# Substitutions in a nanobody against a bacterial plasmid stabilization system protein

The target is a bacterial plasmid stabilization system protein.

Target sequence: MDYKIIWSPEALEDIDAIGEYIARDSAFYAESTVNKIYETPQSLIHFPKSGRVVPEIGDAAIRELYVFQYRLIYEIKGKEIYILTVIHGKRLLDKDQI

Starting nanobody, numbered sequentially: QVQLVETGGGLVQTGGSLRLSCKASGRTDDIIYIGWFRQAPGKERDFVAKINRMIGFATYADSVKGRFTISRDNASNMVYLLMNNLKPEDTAVYYCAAALKLSDFSYDPDYYDYWGQGTQVTVSS

Here is the predicted structure of the unmutated complex.
């Protein structure tokens, strides 16, 4: 109950870009996907380590949740959970990006 | 609570442009969506556009896609609707509305908690 979710500006821009891409084919799926990505990290307030360690980074504090085909990348810093970026599941996370 | 005030309506010729403004005041931190709806005489309120204030993701009705642009400035609690290439069928009272929760049904006016008083847009031939 002590953890709080902090969205980086970059992660919010990623969600918007994902929504705009999907909206080319379906406005309904775009909004549903955007909403699901935004809501999914709420579970981390209770289960901060429920995401798996990002395999290409290997740092126990840097973890991911899958939402549909997207990777929601987050970092545990004390009592804060910082949402760093949202990338497509086939994309590898660039260490310099975090 | 939340108060919404629309400005920028008026009379414009076909093919013209207008920019509507929606100022939100009061307890605005809880607003998730700001939407624009319009009501022509004898018709129901129809969805025009909406924007998620947190993410910035915008959605449009098919009839206005490519002509209208919704944008936000959270620092000033403003939402704008830039209307280009206006047509007589765009004539209506335009309403700004605020929704306080995330919903897949946010195209439906019933899911909006607060409403402005409306501003008239008239597009002449």
């Amino acid at each position: 109950m002590d953890y709080k979710i902090i969205w980086s500006p970059e992660a919010l821009e990623d969600i918007d870009a994902i929504g705009e891409y999907i909206a080319r084919d379906s406005a309904f799926y775009a909004e549903s996907t955007v909403n699901k990505i935004y809501e999914t990290p709420q579970s981390l307030i209770h289960f901060p380590k429920s995401g798996r360690v990002v395999p290409e980074i290997g740092d126990a504090a840097i973890r991911e949740l899958y939402v549909f085909q997207y990777r929601l990348i987050y970092e545990i810093k004390g009592k804060e959970i910082y949402i760093l970026t949202v990338i497509h599941g086939k994309r590898l996370l660039d260490k310099d990006q975090i | 609570q939340v108060q919404l005030v629309e400005t920028g309506g008026g009379l414009v010729q076909t093919g013209g442009s207008l920019r509507l403004s929606c100022k939100a005041s009061g307890r605005t931190d809880d607003i998730i969506y700001i939407g624009w709806f319009r009501q022509a005489p004898g018709k129901e309120r129809d969805f025009v556009a909406k924007i998620n204030r947190m993410i910035g993701f915008a959605t449009y009705a098919d009839s206005v896609k490519g002509r209208f642009t919704i944008s936000r400035d959270n620092a000033s609690n403003m939402v704008y609707l830039l209307m280009n290439n206006l047509k007589p069928e765009d004539t209506a009272v335009y309403y700004c509305a605020a929704a306080l929760k995330l919903s897949d049904f946010s195209y439906d006016p019933d899911y909006y908690d607060y409403w402005g008083q409306g501003t008239q847009v008239t597009v002449s031939s």

All structures and effects described here come from computational prediction rather than measurement.

## 1. Y33W/F57M

Our model estimates that Y33W/F57M diminishes binding relative to the starting nanobody, our first reference. The mutant enlarges an aromatic ring in CDR1 and swaps one in CDR2 for a flexible chain. Neither design is placed reliably on the target, so contacts cannot explain the decline.

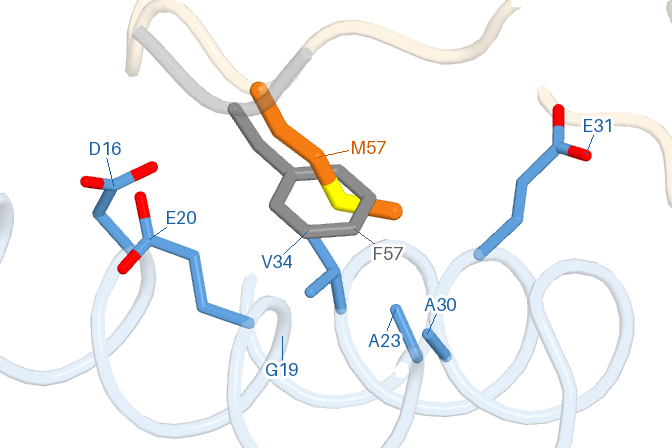
F57M is shown with the old side chain gray, the new one orange, and target residues D16, G19, E20, A23, A30, E31 and V34 blue. Each close-up shows one of several predicted models, with close polar atoms joined by dashes; only those that persist from model to model count as bonds in the text.

## 2. D104R

Within the binder, D104R decreases predicted affinity. It replaces a short, negative CDR3 side chain with a long, positive one, but the docking is too uncertain to identify partners for either.

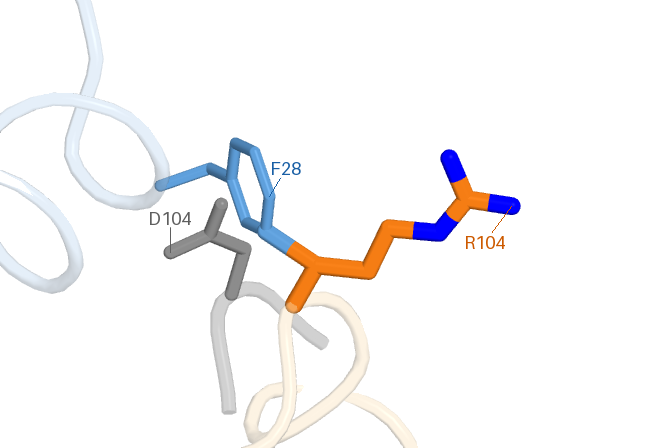
D104R appears beside target F28, with the old binder laid onto the new pose.

## 3. Y111E

With Y111E, the binder is predicted to rank below the reference. A CDR3 aromatic ring gives way to a carboxylate, again without a dependable complex to interpret.

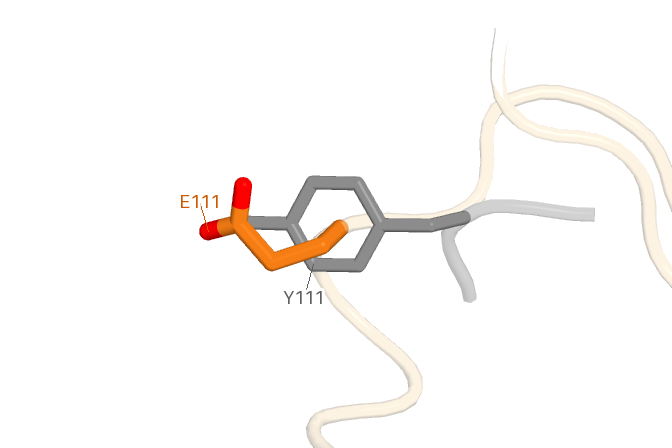
Y111E is shown with no target residue close enough to draw.

## 4. Y33D/I55V

Two size reductions, Y33D/I55V, weaken predicted binding. CDR1 gains a negative charge and CDR2 loses a methyl group. The binder's placement remains unresolved, and neither substitution can be blamed individually.

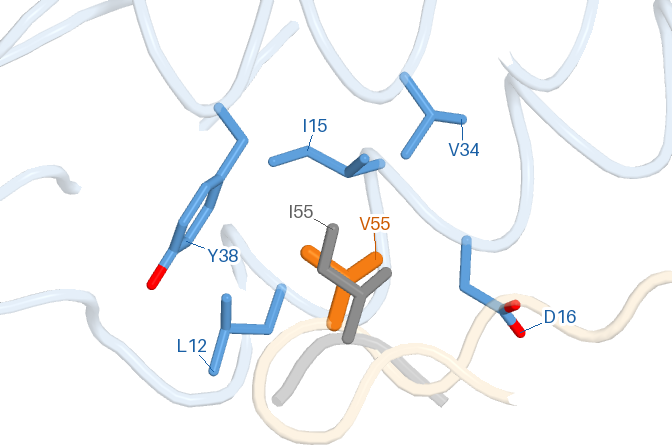
I55V is shown with target L12, I15, D16, V34 and Y38.

## 5. N52M

If the binder acquires N52M, the complex is expected to be far more stable. The nanobody now adopts a well-defined position, with M52 in CDR2 resting against target V34 and Y38.

These target residues lie about one helical turn apart and offer a shared nonpolar surface. Methionine probably suits it because it can mold to that surface, whereas burying an asparagine amide costs hydrogen bonds to water. This mutant becomes the reference.

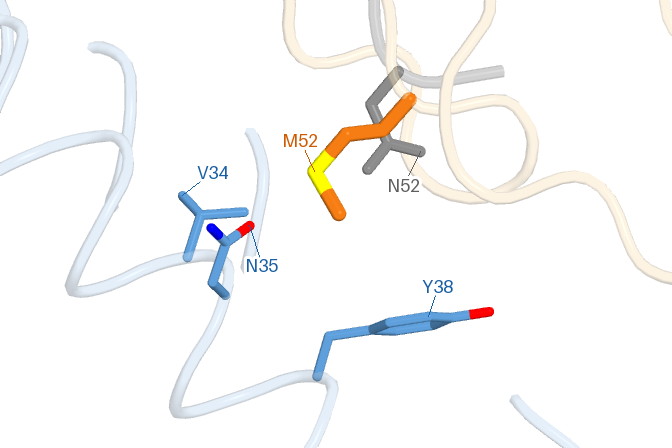
N52M is shown with target V34, N35 and Y38.

## 6. S106T

The S106T mutant is predicted to bind about as well as the reference. Both side chains offer a hydroxyl from CDR3, and both hydrogen-bond to target E31. Binder Y107 loses its own bond to that glutamate at no evident cost. The reference keeps S106.

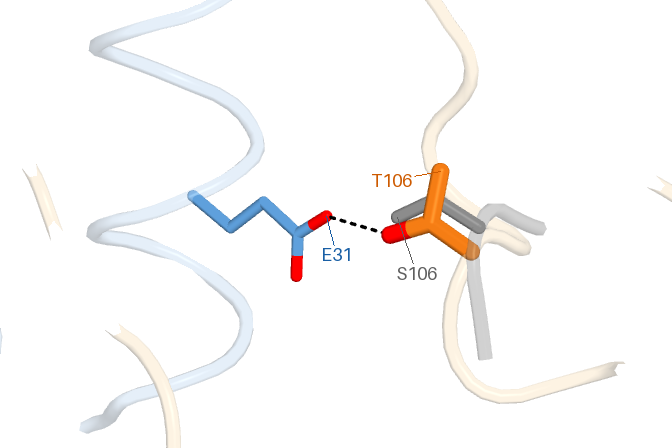
S106T appears beside target E31.

## 7. I32L/L102W

Our model estimates that I32L/L102W reduces binding. In CDR1, L32 sits against target Y38, which I32 only grazes. In CDR3, L102 lies across target N35, Y38 and E39, while W102 contacts E31 and N35, hydrogen-bonding to the latter.

Binder D104 meanwhile loses its bond to target N35. The bulky indole may disturb the loop's fit, although the two substitutions cannot be judged separately. Neither is kept.

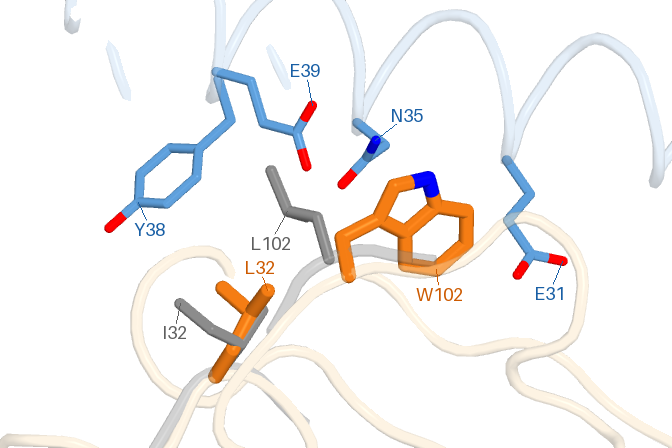
I32L/L102W is shown with target E31, N35, Y38 and E39.

## 8. G56N/D104L

Within the binder, G56N/D104L sharply decreases predicted affinity. In the reference, G56 in CDR2 skims target D16, and binder D104 hydrogen-bonds to target N35. The mutant no longer docks reliably. Leucine's side chain cannot make that bond, and asparagine may fit poorly where glycine sits, so either substitution could contribute.

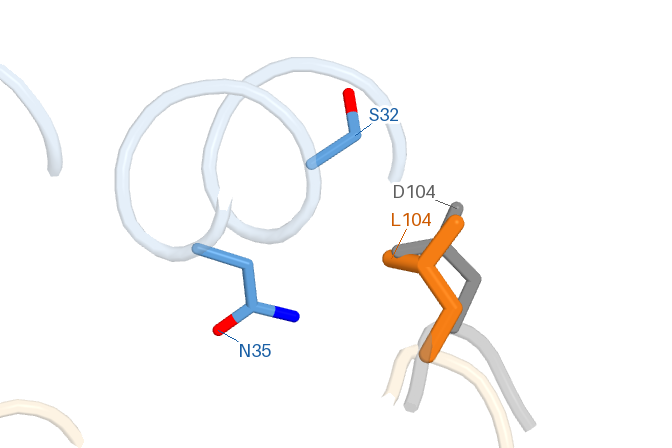
D104L is shown with target S32 and N35.

## 9. S103T

With S103T, the binder is expected to rank above the reference. S103 in CDR3 only brushes target E31 and N35, whereas T103 forms a backbone hydrogen bond to N35. Binder Y107 again loses its bond to target E31.

Since the new bond uses the backbone, threonine may help indirectly, its branched side chain favoring a useful loop shape. The reference now carries N52M/S103T.

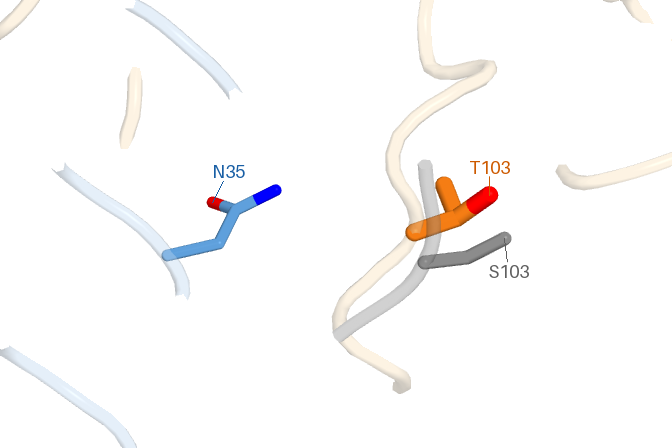
S103T appears beside target N35.

## 10. F57I

Removing a CDR2 ring through F57I greatly weakens predicted binding. Binder F57 spans two helical stretches of the target, touching G19 and E20 on one and A30, E31 and V34 on the other. With I57, the binder's position becomes uncertain.

Small residues such as glycine and alanine leave room for a flat ring to approach a helix. The shorter, branched isoleucine probably cannot fill that space.

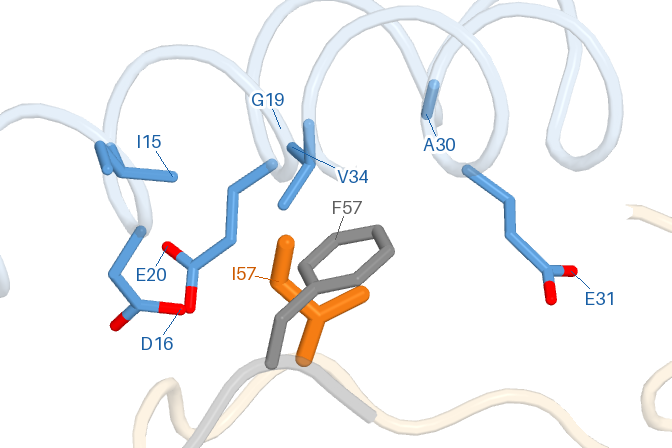
F57I is shown with target I15, D16, G19, E20, A30, E31 and V34.

## 11. Y111E

If the current reference acquires Y111E, the complex is expected to be about as stable as before. Neither residue makes lasting contact with the target, and the substitution is not adopted. It is unfavorable in mutant 3, a reminder that an effect can depend on the surrounding sequence.

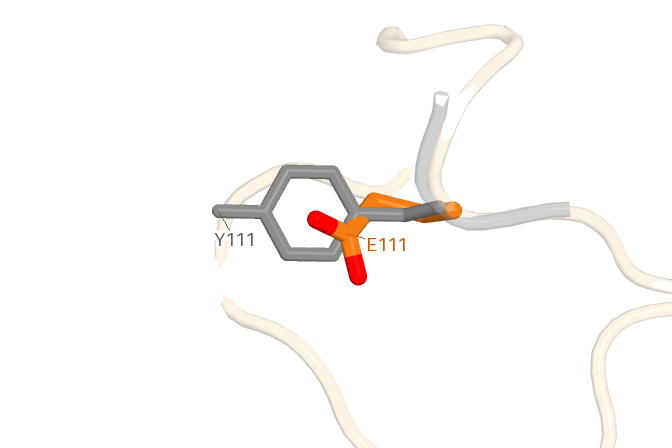
Y111E is shown with no target residue within drawing distance.

## 12. Y33W

The Y33W mutant is predicted to bind more weakly than the reference. Binder Y33 hydrogen-bonds to target N35, while W33 instead leans on target E31. Binder M52 also gains contact with target Y38 relative to the reference. The added packing apparently fails to repay the loss of a well-placed polar bond.

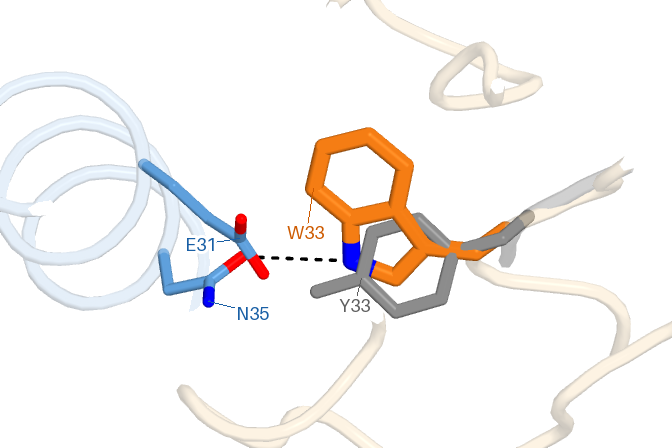
Y33W is shown with target E31 and N35.

## 13. I55E

Our model estimates that I55E severely diminishes binding. In CDR2, I55 nestles against target I15, D16 and Y38, but the mutant has no trustworthy docking. Glutamate would bring a negative charge onto a largely nonpolar patch beside an aspartate, probably incurring both desolvation and repulsion.

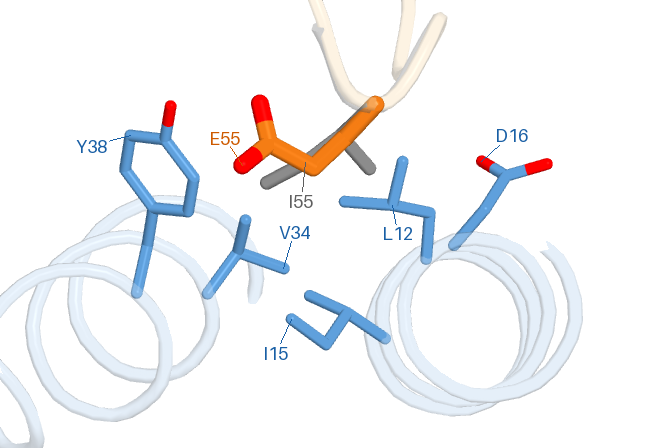
The I55E mutant is laid onto the earlier design's pose, with target L12, I15, D16, V34 and Y38.

## 14. Y33K

Within the binder, Y33K greatly decreases predicted affinity. The tyrosine that bonds to target N35 is gone, and the complex becomes poorly defined. Lysine can donate hydrogen bonds, but it is flexible and charged. Together with the milder loss from tryptophan, this suggests that both the ring and its hydroxyl matter.

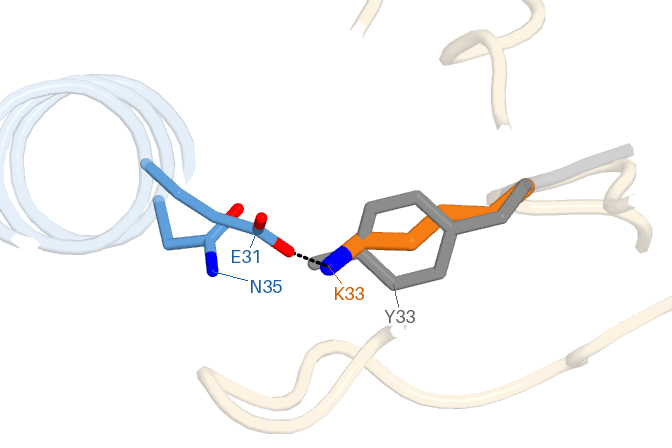
Y33K is shown with target E31 and N35.

## 15. D104L

With D104L, the binder is predicted to rank far below the reference. Binder D104 contacts target F28 and S32 and hydrogen-bonds to N35, while L104 retains only the S32 contact. The two side chains branch similarly, which points to the carboxylate as the important feature. The large predicted loss occurs here without the G56N of mutant 8.

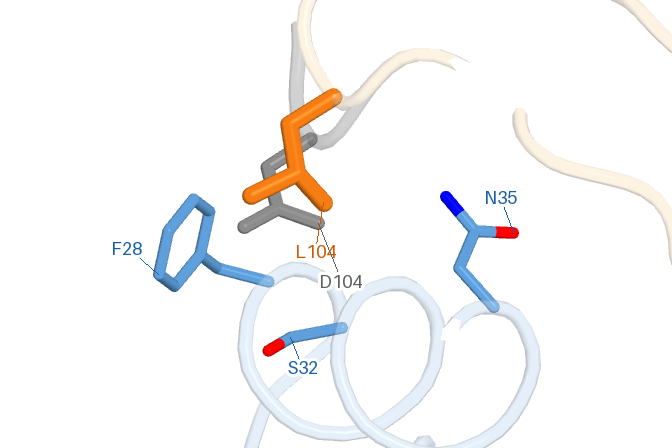
D104L is shown with target F28, S32 and N35.

## 16. I55W/L102R

Two enlargements, I55W/L102R, drastically weaken predicted binding. Binder I55 and L102 both touch target Y38, the first also reaching I15 and D16 and the second N35 and E39. The mutant cannot be placed with confidence. Tryptophan may be too bulky, or arginine may suit the site poorly despite the nearby glutamate, but the pair leaves this open.

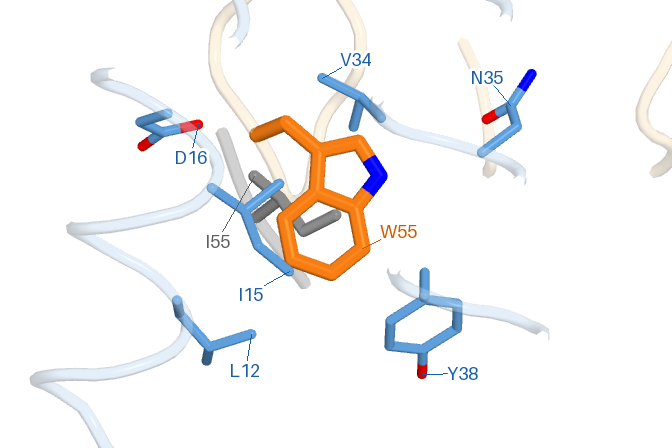
I55W is shown with target L12, I15, D16, V34, N35 and Y38.

## 17. I55V/D110E

If the binder acquires I55V/D110E, the complex is expected to be more stable. V55 preserves the contacts with target I15, D16 and Y38, while CDR3 position 110 has no persistent target partner before or after.

Elsewhere, binder Y33, M52 and F105 gain packing against target N35, Y38 and F28, respectively. Binder L102 loses contact with target Y38, binder D104 with target F28, and the backbone bond from binder T103 to target N35 disappears. The smaller valine may let the interface resettle, but D110E could also act indirectly, so both are carried forward without separate credit.

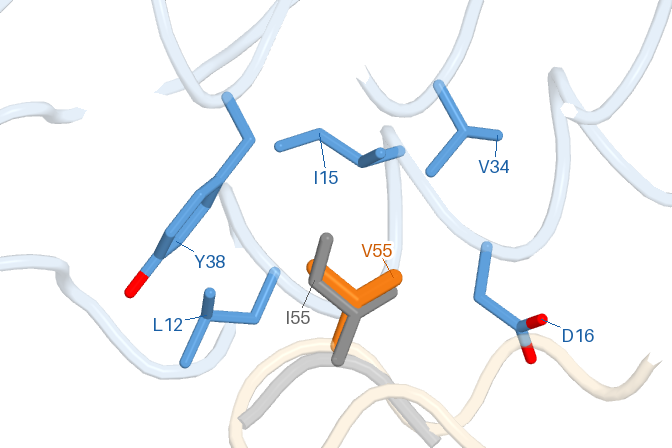
I55V is shown with target L12, I15, D16, V34 and Y38.

## The resulting design

The best design is mutant 17, which carries N52M/I55V/S103T/D110E. It has a confidently modelled interface and is predicted to bind far better than the starting nanobody.

Final sequence: QVQLVETGGGLVQTGGSLRLSCKASGRTDDIIYIGWFRQAPGKERDFVAKIMRMVGFATYADSVKGRFTISRDNASNMVYLLMNNLKPEDTAVYYCAAALKLTDFSYDPEYYDYWGQGTQVTVSS

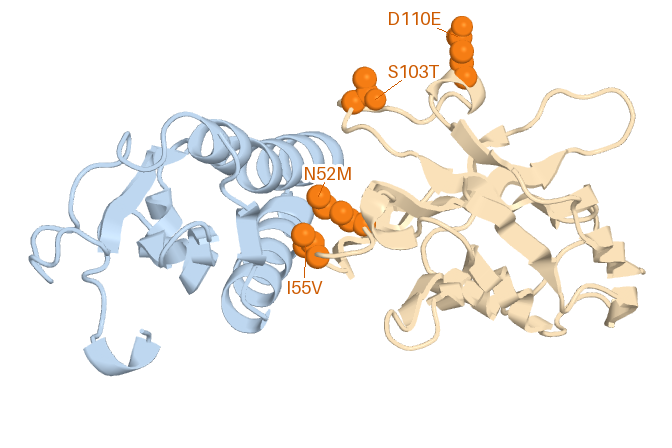
The whole final complex shows the target in pale blue, the binder in pale orange, and side chains that differ from the start as orange spheres.

## What this target wants from a binder

The predictions favor a nonpolar CDR2 fitted to the target's helices. Methionine at binder position 52, against target V34 and Y38, gives the one large gain. Position 57 favors phenylalanine, bridging the target's G19 and A30 regions, and position 55 suits valine or isoleucine beside target I15 and Y38. Binder M54 also contacts target L12 and Y38, though no mutant tests it.

They also favor precise polar partners for target N35, namely tyrosine at binder position 33 and aspartate at 104. Every mutant that replaces either fares worse. Threonine is preferred over serine at 103, although its backbone bond does not persist. Leucine appears suitable at 102, against target N35 and E39, but its alternatives are tested only in pairs.

In the final model, target E31 forms a salt bridge with binder K50 and a hydrogen bond with binder Y107, while binder F105 meets target F28. These binder positions are not varied, and the Y107 bond comes and goes, so their importance is less certain.

The predictions argue against placing a negative charge at binder position 55, trading the ring at 57 for isoleucine, enlarging 55 and 102 together, or giving up the hydrogen bonds at 33 and 104 for nonpolar bulk.